# Side-chain chemistry at the interface of a minibinder and an archaeal DUF1320 protein

The target was a DUF1320 domain-containing protein from a Nitrososphaeria archaeon. Its binding site was largely helical, with an aliphatic patch bordered by acidic residues and several arginines.

Target sequence: MYGSVEEVKVRLGMDVNDPTHDRTIVSFIEEADALIDAVLEANGIRTPLEDPPGRVRKLSSTIASLLFVAWRSQRRDDVVTYLRSVREELRAFAEDLRSRAGIELTGETD

The starting minibinder had 84 residues and met this site with helices 1 and 3.

Starting sequence: MSEAAERALRQAREVLSEYLEEVKRSGADPATVDRAKDETREAEEEAKAILEAYPDEEGIDRAYSIVLGAILSMAREAKESRRQ

The two are predicted to dock like this:
Amino acid sequence: MYGSVEEVKVRLGMDVNDPTHDRTIVSFIEEADALIDAVLEANGIRTPLEDPPGRVRKLSSTIASLLFVAWRSQRRDDVVTYLRSVREELRAFAEDLRSRAGIELTGETD
Amino acid sequence: MSEAAERALRQAREVLSEYLEEVKRSGADPATVDRAKDETREAEEEAKAILEAYPDEEGIDRAYSIVLGAILSMAREAKESRRQ
């Protein structure tokens, strides 16, 4: 899992110690991660990421939070619009990783 | 159909196409890709029918529910396909 249940609860204004929605939130994180993995694999990055950077962890939790809100309030246009931007951000992330892998030097430069 | 409903249908078509392309290139097996193509076509057809019948905010939300479900389903199936 790239996102976290705790981060989703914080984003939703939930008590992090309240377990009521934990299984539902985990399910939405799993769906978010499947979307992320599809875009990364399409752009040459093997998944799952073993040590996902903060930007990937944030995307997962954000998508899962939006899925939770859509599930409860029937506001899907925000999620659909966001998914278009997620695709672009993940393609840029994949390009950055591939560029770094192709340019390995003793000094760190990007 | 209302301007809002027409805009929603255009966005639905675009996002379905965008994620279908990601699934096609993600290493999913051919049967999974074929199901994603069918699911995408069916979701677009159903979204269009809903928006033609109900071009208001409730119809738009229902159309987006169908589109979102298709996107999530094809991403999940693609992930499961790659794990085999």

All structures and binding effects described here, however plausible, were predicted and not measured. Each design applied script-chosen edits to the best binder so far, termed the incumbent, and edits were carried forward only when a design replaced it.

## The charged rim and the hydrophobic centre

Design 1 combined Glu18Asp and Arg82Trp, at positions that had formed salt bridges with target Arg84 and Glu41, respectively. Predicted binding was far weaker, and no reliable complex emerged. A shorter acid and the loss of a positive charge may have disrupted both pairings.

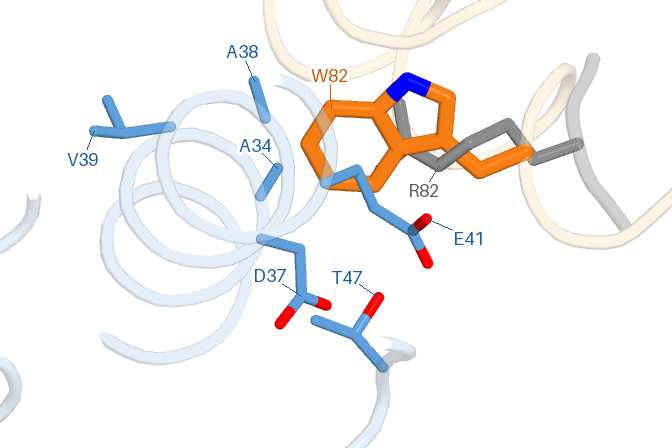
Arg82Trp overlaid on the earlier pose near target Asp37 and Glu41, with the old side chain gray, the new one orange and target residues blue. Only one of the repeated predictions is pictured each time, with dashes for its possible hydrogen bonds; the text goes by what most predictions agree on, which may be fewer bonds.

Design 2 introduced Glu18Leu, Glu22His and Asp61Trp. Binder Glu18 had paired with target Arg84, binder Glu22 with target Arg87 and Arg91, and binder Asp61 with target Arg76. Computed binding went down sharply. The binder could not be placed with confidence, plausibly because three acids facing an arginine-rich surface had been removed together.

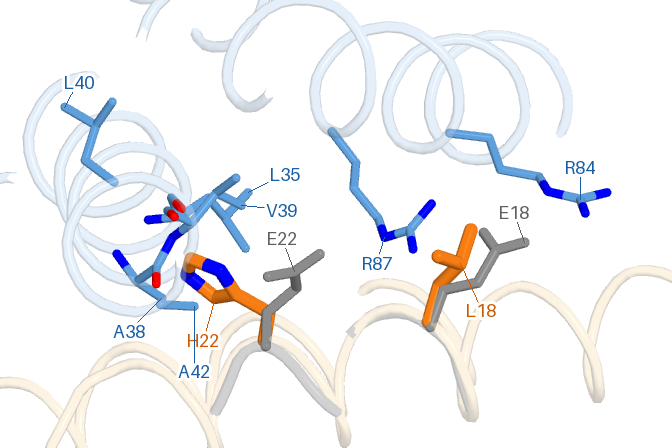
Glu22His and Glu18Leu overlaid on the earlier pose near target Val39, Arg84 and Arg87.

In design 3, Leu68Ile altered a residue resting against target Leu67 and Val79, while Lys79Trp replaced the salt-bridge partner of target Asp37. The pair was computed to be highly unfavorable, leaving the binding mode uncertain. Either the lost charge or β-branching within the helix could have been responsible.

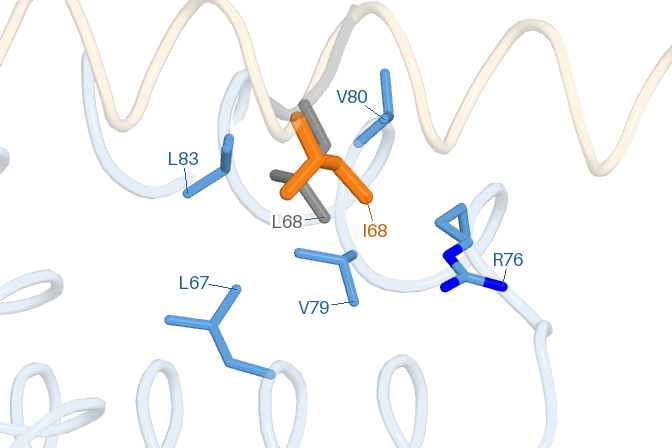
Leu68Ile overlaid on the earlier pose among target Leu67, Val79 and Leu83.

Design 4 joined Leu68Ile to Tyr19Gly and Ala75Tyr. The original tyrosine had touched target Leu35, Leu83 and Arg87, and the alanine target Ala34 and Leu35. This design was predicted to bind far more weakly and had no dependable pose. Glycine probably removed central packing, while tyrosine may have crowded the alanine's site.

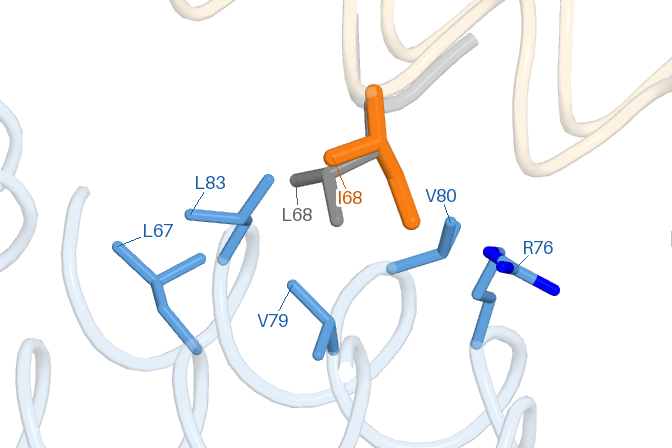
Leu68Ile with target Leu67, Val79, Val80 and Leu83.

Design 5 converted two acids to amides, Glu18Gln and Asp61Asn, at the salt bridges to target Arg84 and Arg76. Predicted binding was essentially unchanged, and the incumbent stayed. The glutamine lay against target Arg87, while the asparagine touched target Arg75 and hydrogen-bonded to the backbone of target Gln74 and Arg76. Both bridges disappeared, as did that between binder Arg76 and target Glu31, suggesting that some rim charges were dispensable when size and polarity were preserved.

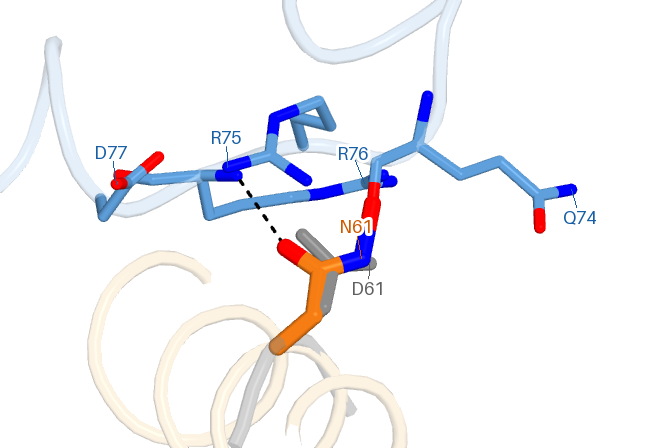
Asp61Asn beside target Gln74, Arg75 and Arg76.

Design 6 carried Tyr19Trp and Gly69Ser. Besides its packing, the tyrosine had hydrogen-bonded to the backbone of target Leu83; the glycine had no persistent target contact. The edits were predicted to improve binding, and both entered the incumbent. Tryptophan gave up the hydrogen bond but added target Val39 to the existing packing, while serine remained outside the interface. The larger ring probably covered the aliphatic patch better, although serine may also have steadied helix 3.

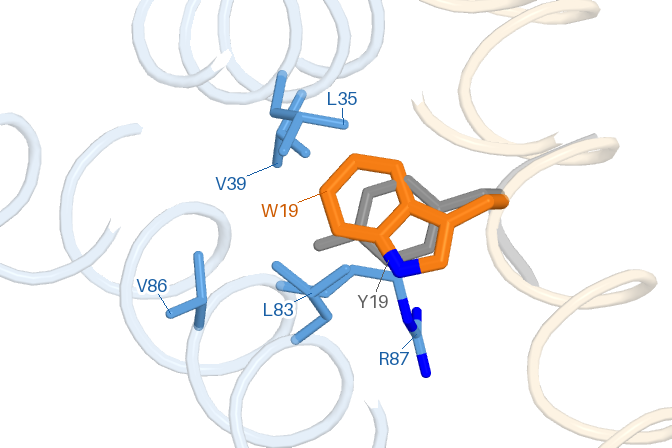
Tyr19Trp among target Leu35, Val39, Leu83 and Arg87.

## The periphery of the interface

Design 7 comprised Arg25Phe and Arg82Trp. The first arginine had touched target Ala42 and hydrogen-bonded to its backbone, and the second had paired with target Glu41. Computed binding went down. Phenylalanine still touched target Ala42, and tryptophan lay across target Asp37, Ala38 and Glu41, but aromatic packing apparently did not repay the lost polar interactions.

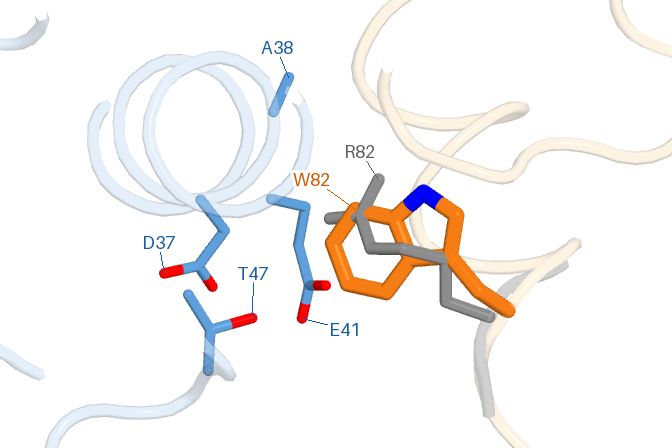
Arg82Trp beside target Asp37, Ala38 and Glu41.

In design 8, Gln11Trp and Arg25Trp replaced the hydrogen-bond partners of target Thr81 and Ala42. Predicted binding was much weaker. The first tryptophan contacted target Val80 and Thr81, and the second target Ala42, but both hydrogen bonds vanished and binder Val15 lost contact with target Arg84. The bulky rings may have disturbed the seating of helix 1.

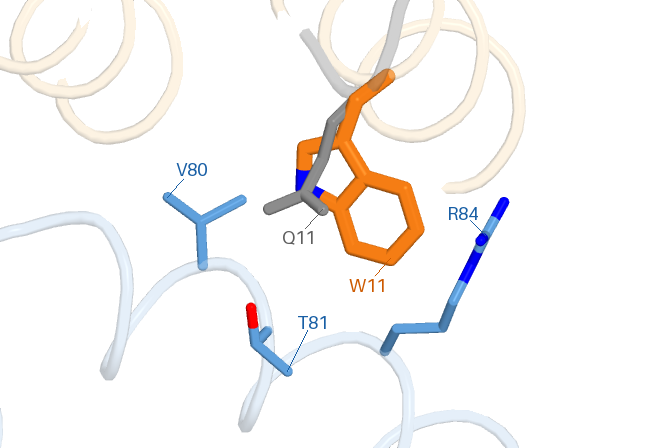
Gln11Trp with target Val80, Thr81 and Arg84.

Design 9 paired Ser26Leu, at a contact with target Ala38, with Lys79Tyr, at the salt bridge to target Asp37. The edits were predicted to impair binding severely. The binder shifted, leaving leucine without a stable partner and tyrosine against target Ala38, Val39 and Leu90, while helix 1 lost contacts with target Val80, Thr81 and Arg84. The small serine and the charge pair may have helped to fix the original alignment.

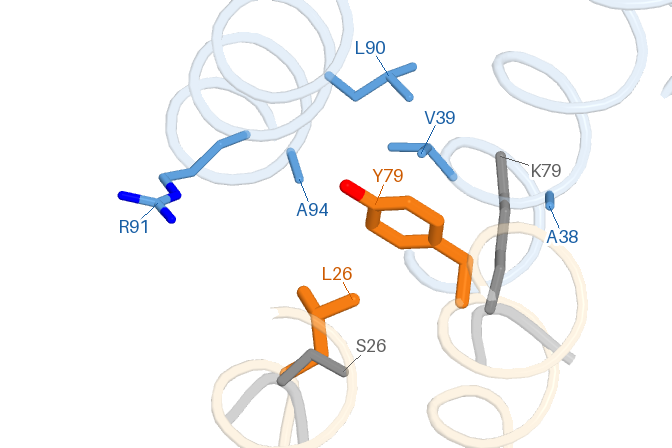
Lys79Tyr and Ser26Leu near target Ala38, Val39 and Leu90, with the old binder overlaid on the new pose.

Design 10 introduced Gln11Leu, Ser17Arg and Tyr54Asp. Of the old residues, only the glutamine had consistently engaged the target, through its hydrogen bond to target Thr81. The design was predicted to bind more tightly and became the incumbent. Leucine rested on target Arg84, and binder Trp19 additionally reached target Val86. Leucine may have suited the aliphatic stem of that arginine, although the other two edits, still without target contacts, could have contributed indirectly.

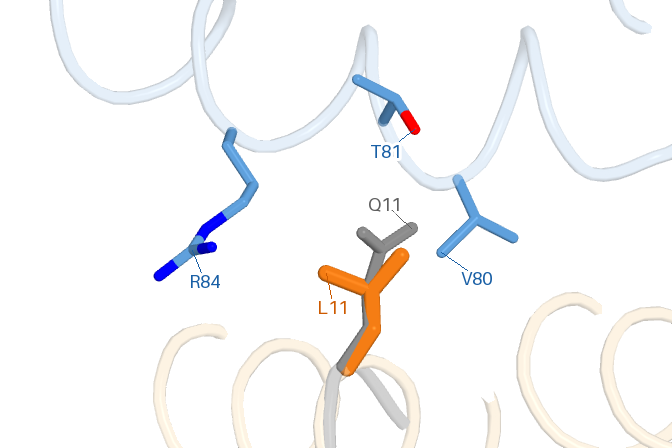
Gln11Leu with target Val80, Thr81 and Arg84.

## The contact faces of helices 1 and 3

Design 11 combined Val15Trp and Glu22Ala. The valine had sat against target Val80 and Arg84, while the glutamate had touched target Val39 and bridged target Arg87 and Arg91. Computed binding dropped steeply, with no trustworthy arrangement of the complex. Crowding at the valine's site and loss of the acid were both plausible causes.

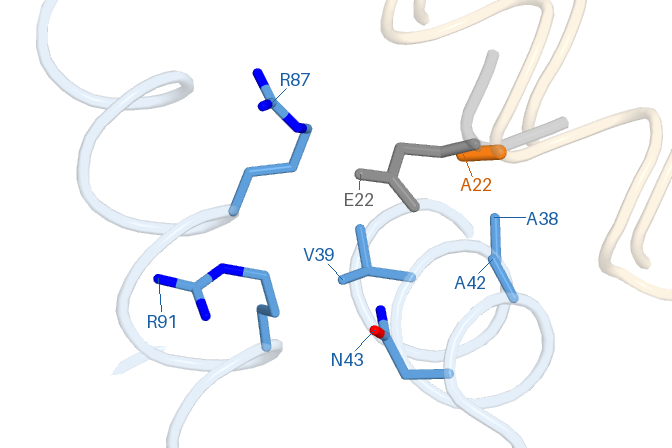
Glu22Ala near target Val39, Arg87 and Arg91.

In design 12, Leu72Lys changed a residue packed against target Glu31, Leu35 and Leu67, and Arg82Tyr replaced the partner of target Glu41. The combination was computed to be strongly unfavorable and gave no credible pose. Despite the nearby acid, lysine probably brought charge into too hydrophobic a setting, while tyrosine could not form a salt bridge.

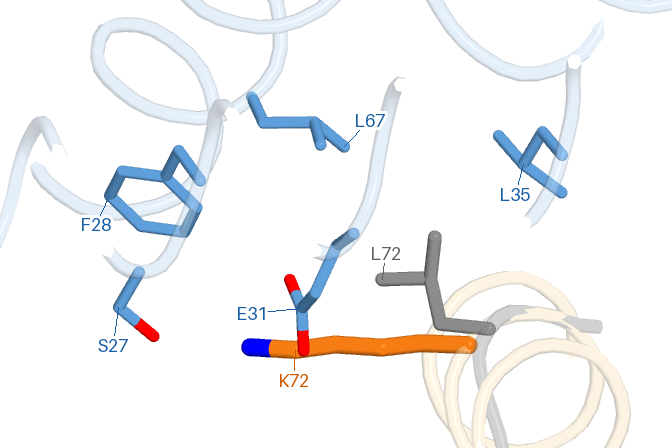
Leu72Lys overlaid on the earlier pose near target Glu31, Leu35 and Leu67.

Design 13 made the edits Arg25Glu, Asp61Tyr and Leu72Asn, at contacts that included target Ala42, Arg76 and Leu35, respectively. It was predicted to bind much more weakly. Its contacts could not be assigned reliably, but the result was consistent with a need for hydrophobicity at binder position 72 and a compact residue at position 61.

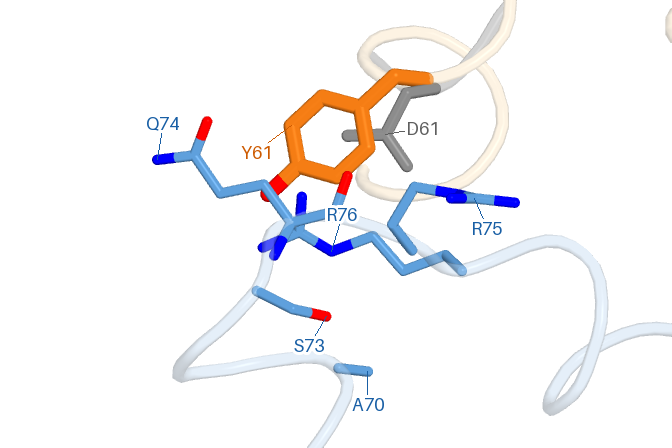
Asp61Tyr overlaid on the earlier pose beside target Gln74, Arg75 and Arg76.

Design 14 applied Arg76Val and Arg82Asn to the binder arginines paired with target Glu31 and Glu41. Predicted binding was far weaker. Valine only grazed target Glu31 and Ala34, asparagine scarcely reached target Glu41, and binder Trp19 lost target Val86. These acids apparently called for both length and positive charge.

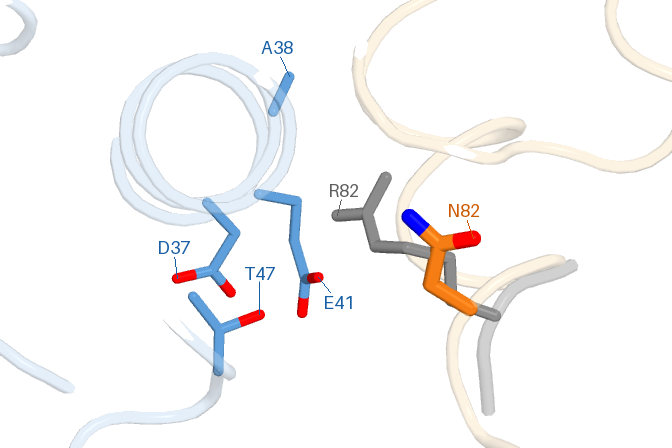
Arg82Asn near target Asp37, Ala38 and Glu41.

Design 15 coupled Asp61Asn, at the salt bridge to target Arg76, with Val67Ala, at a position lacking sustained target contact. Computed binding went up, and both edits passed into the incumbent. Asparagine again hydrogen-bonded to the backbone of target Gln74 and Arg76, while alanine stayed out of the interface. An amide, able to both donate and accept hydrogen bonds, may suit this backbone. However, Asp61Asn had brought no net gain alongside Glu18Gln, so its share of the improvement remained unresolved.

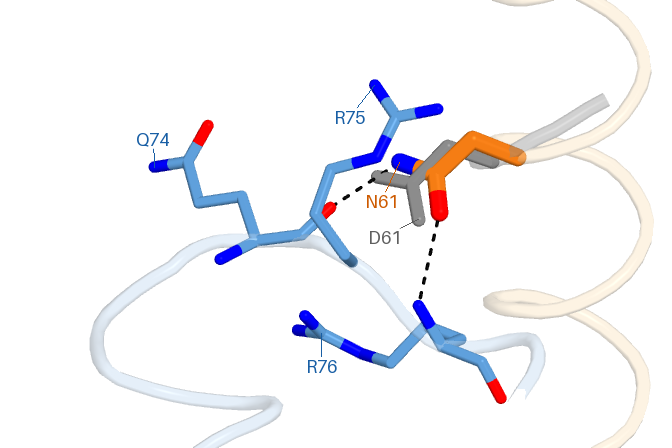
Asp61Asn with target Gln74, Arg75 and Arg76.

Design 16 contained Glu22Arg and Tyr64Glu. The original glutamate had bridged target Arg87 and Arg91, and the tyrosine had lain on target Arg76, Asp77 and Val80. The edits were predicted to impair binding greatly, and no well-defined complex resulted. Each likely placed like charges together, and the second also removed aromatic packing.

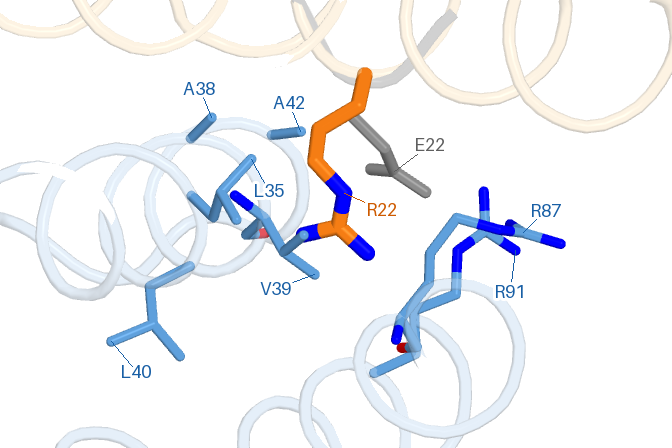
Glu22Arg overlaid on the earlier pose near target Val39, Arg87 and Arg91.

## The interface as a whole

Design 15 was the best overall, with predicted binding far stronger than at the start. It carried Gln11Leu, Ser17Arg, Tyr19Trp, Tyr54Asp, Asp61Asn, Val67Ala and Gly69Ser.

Final sequence: MSEAAERALRLAREVLREWLEEVKRSGADPATVDRAKDETREAEEEAKAILEADPDEEGINRAYSIALSAILSMAREAKESRRQ

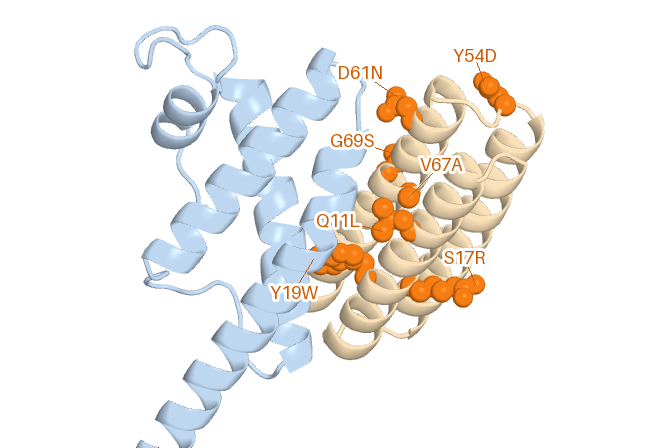
The final complex, with the target pale blue, the binder pale orange and side chains that differ from the start as orange spheres.

Because edits were always combined, individual preferences remained inferences. The predictions favored a hydrophobic centre, with binder Trp19 spanning target Leu35, Val39, Leu83 and Val86, supported by binder Val15, Tyr64, Leu68, Leu72, Ala75 and the unedited Ile71. Around it they favored complementary charges: binder Glu22 facing target Arg87 and Arg91, and binder Arg76, Lys79 and Arg82 facing target Glu31, Asp37 and Glu41. Elsewhere on the binder, they supported leucine at position 11, glutamate or glutamine at 18, arginine at 25, serine at 26 and a compact polar residue such as asparagine at 61. They disfavored aromatic replacements at the polar rim, bulk at positions 15 and 75, polarity at 72, and loss of the charges at 22, 79 and 82.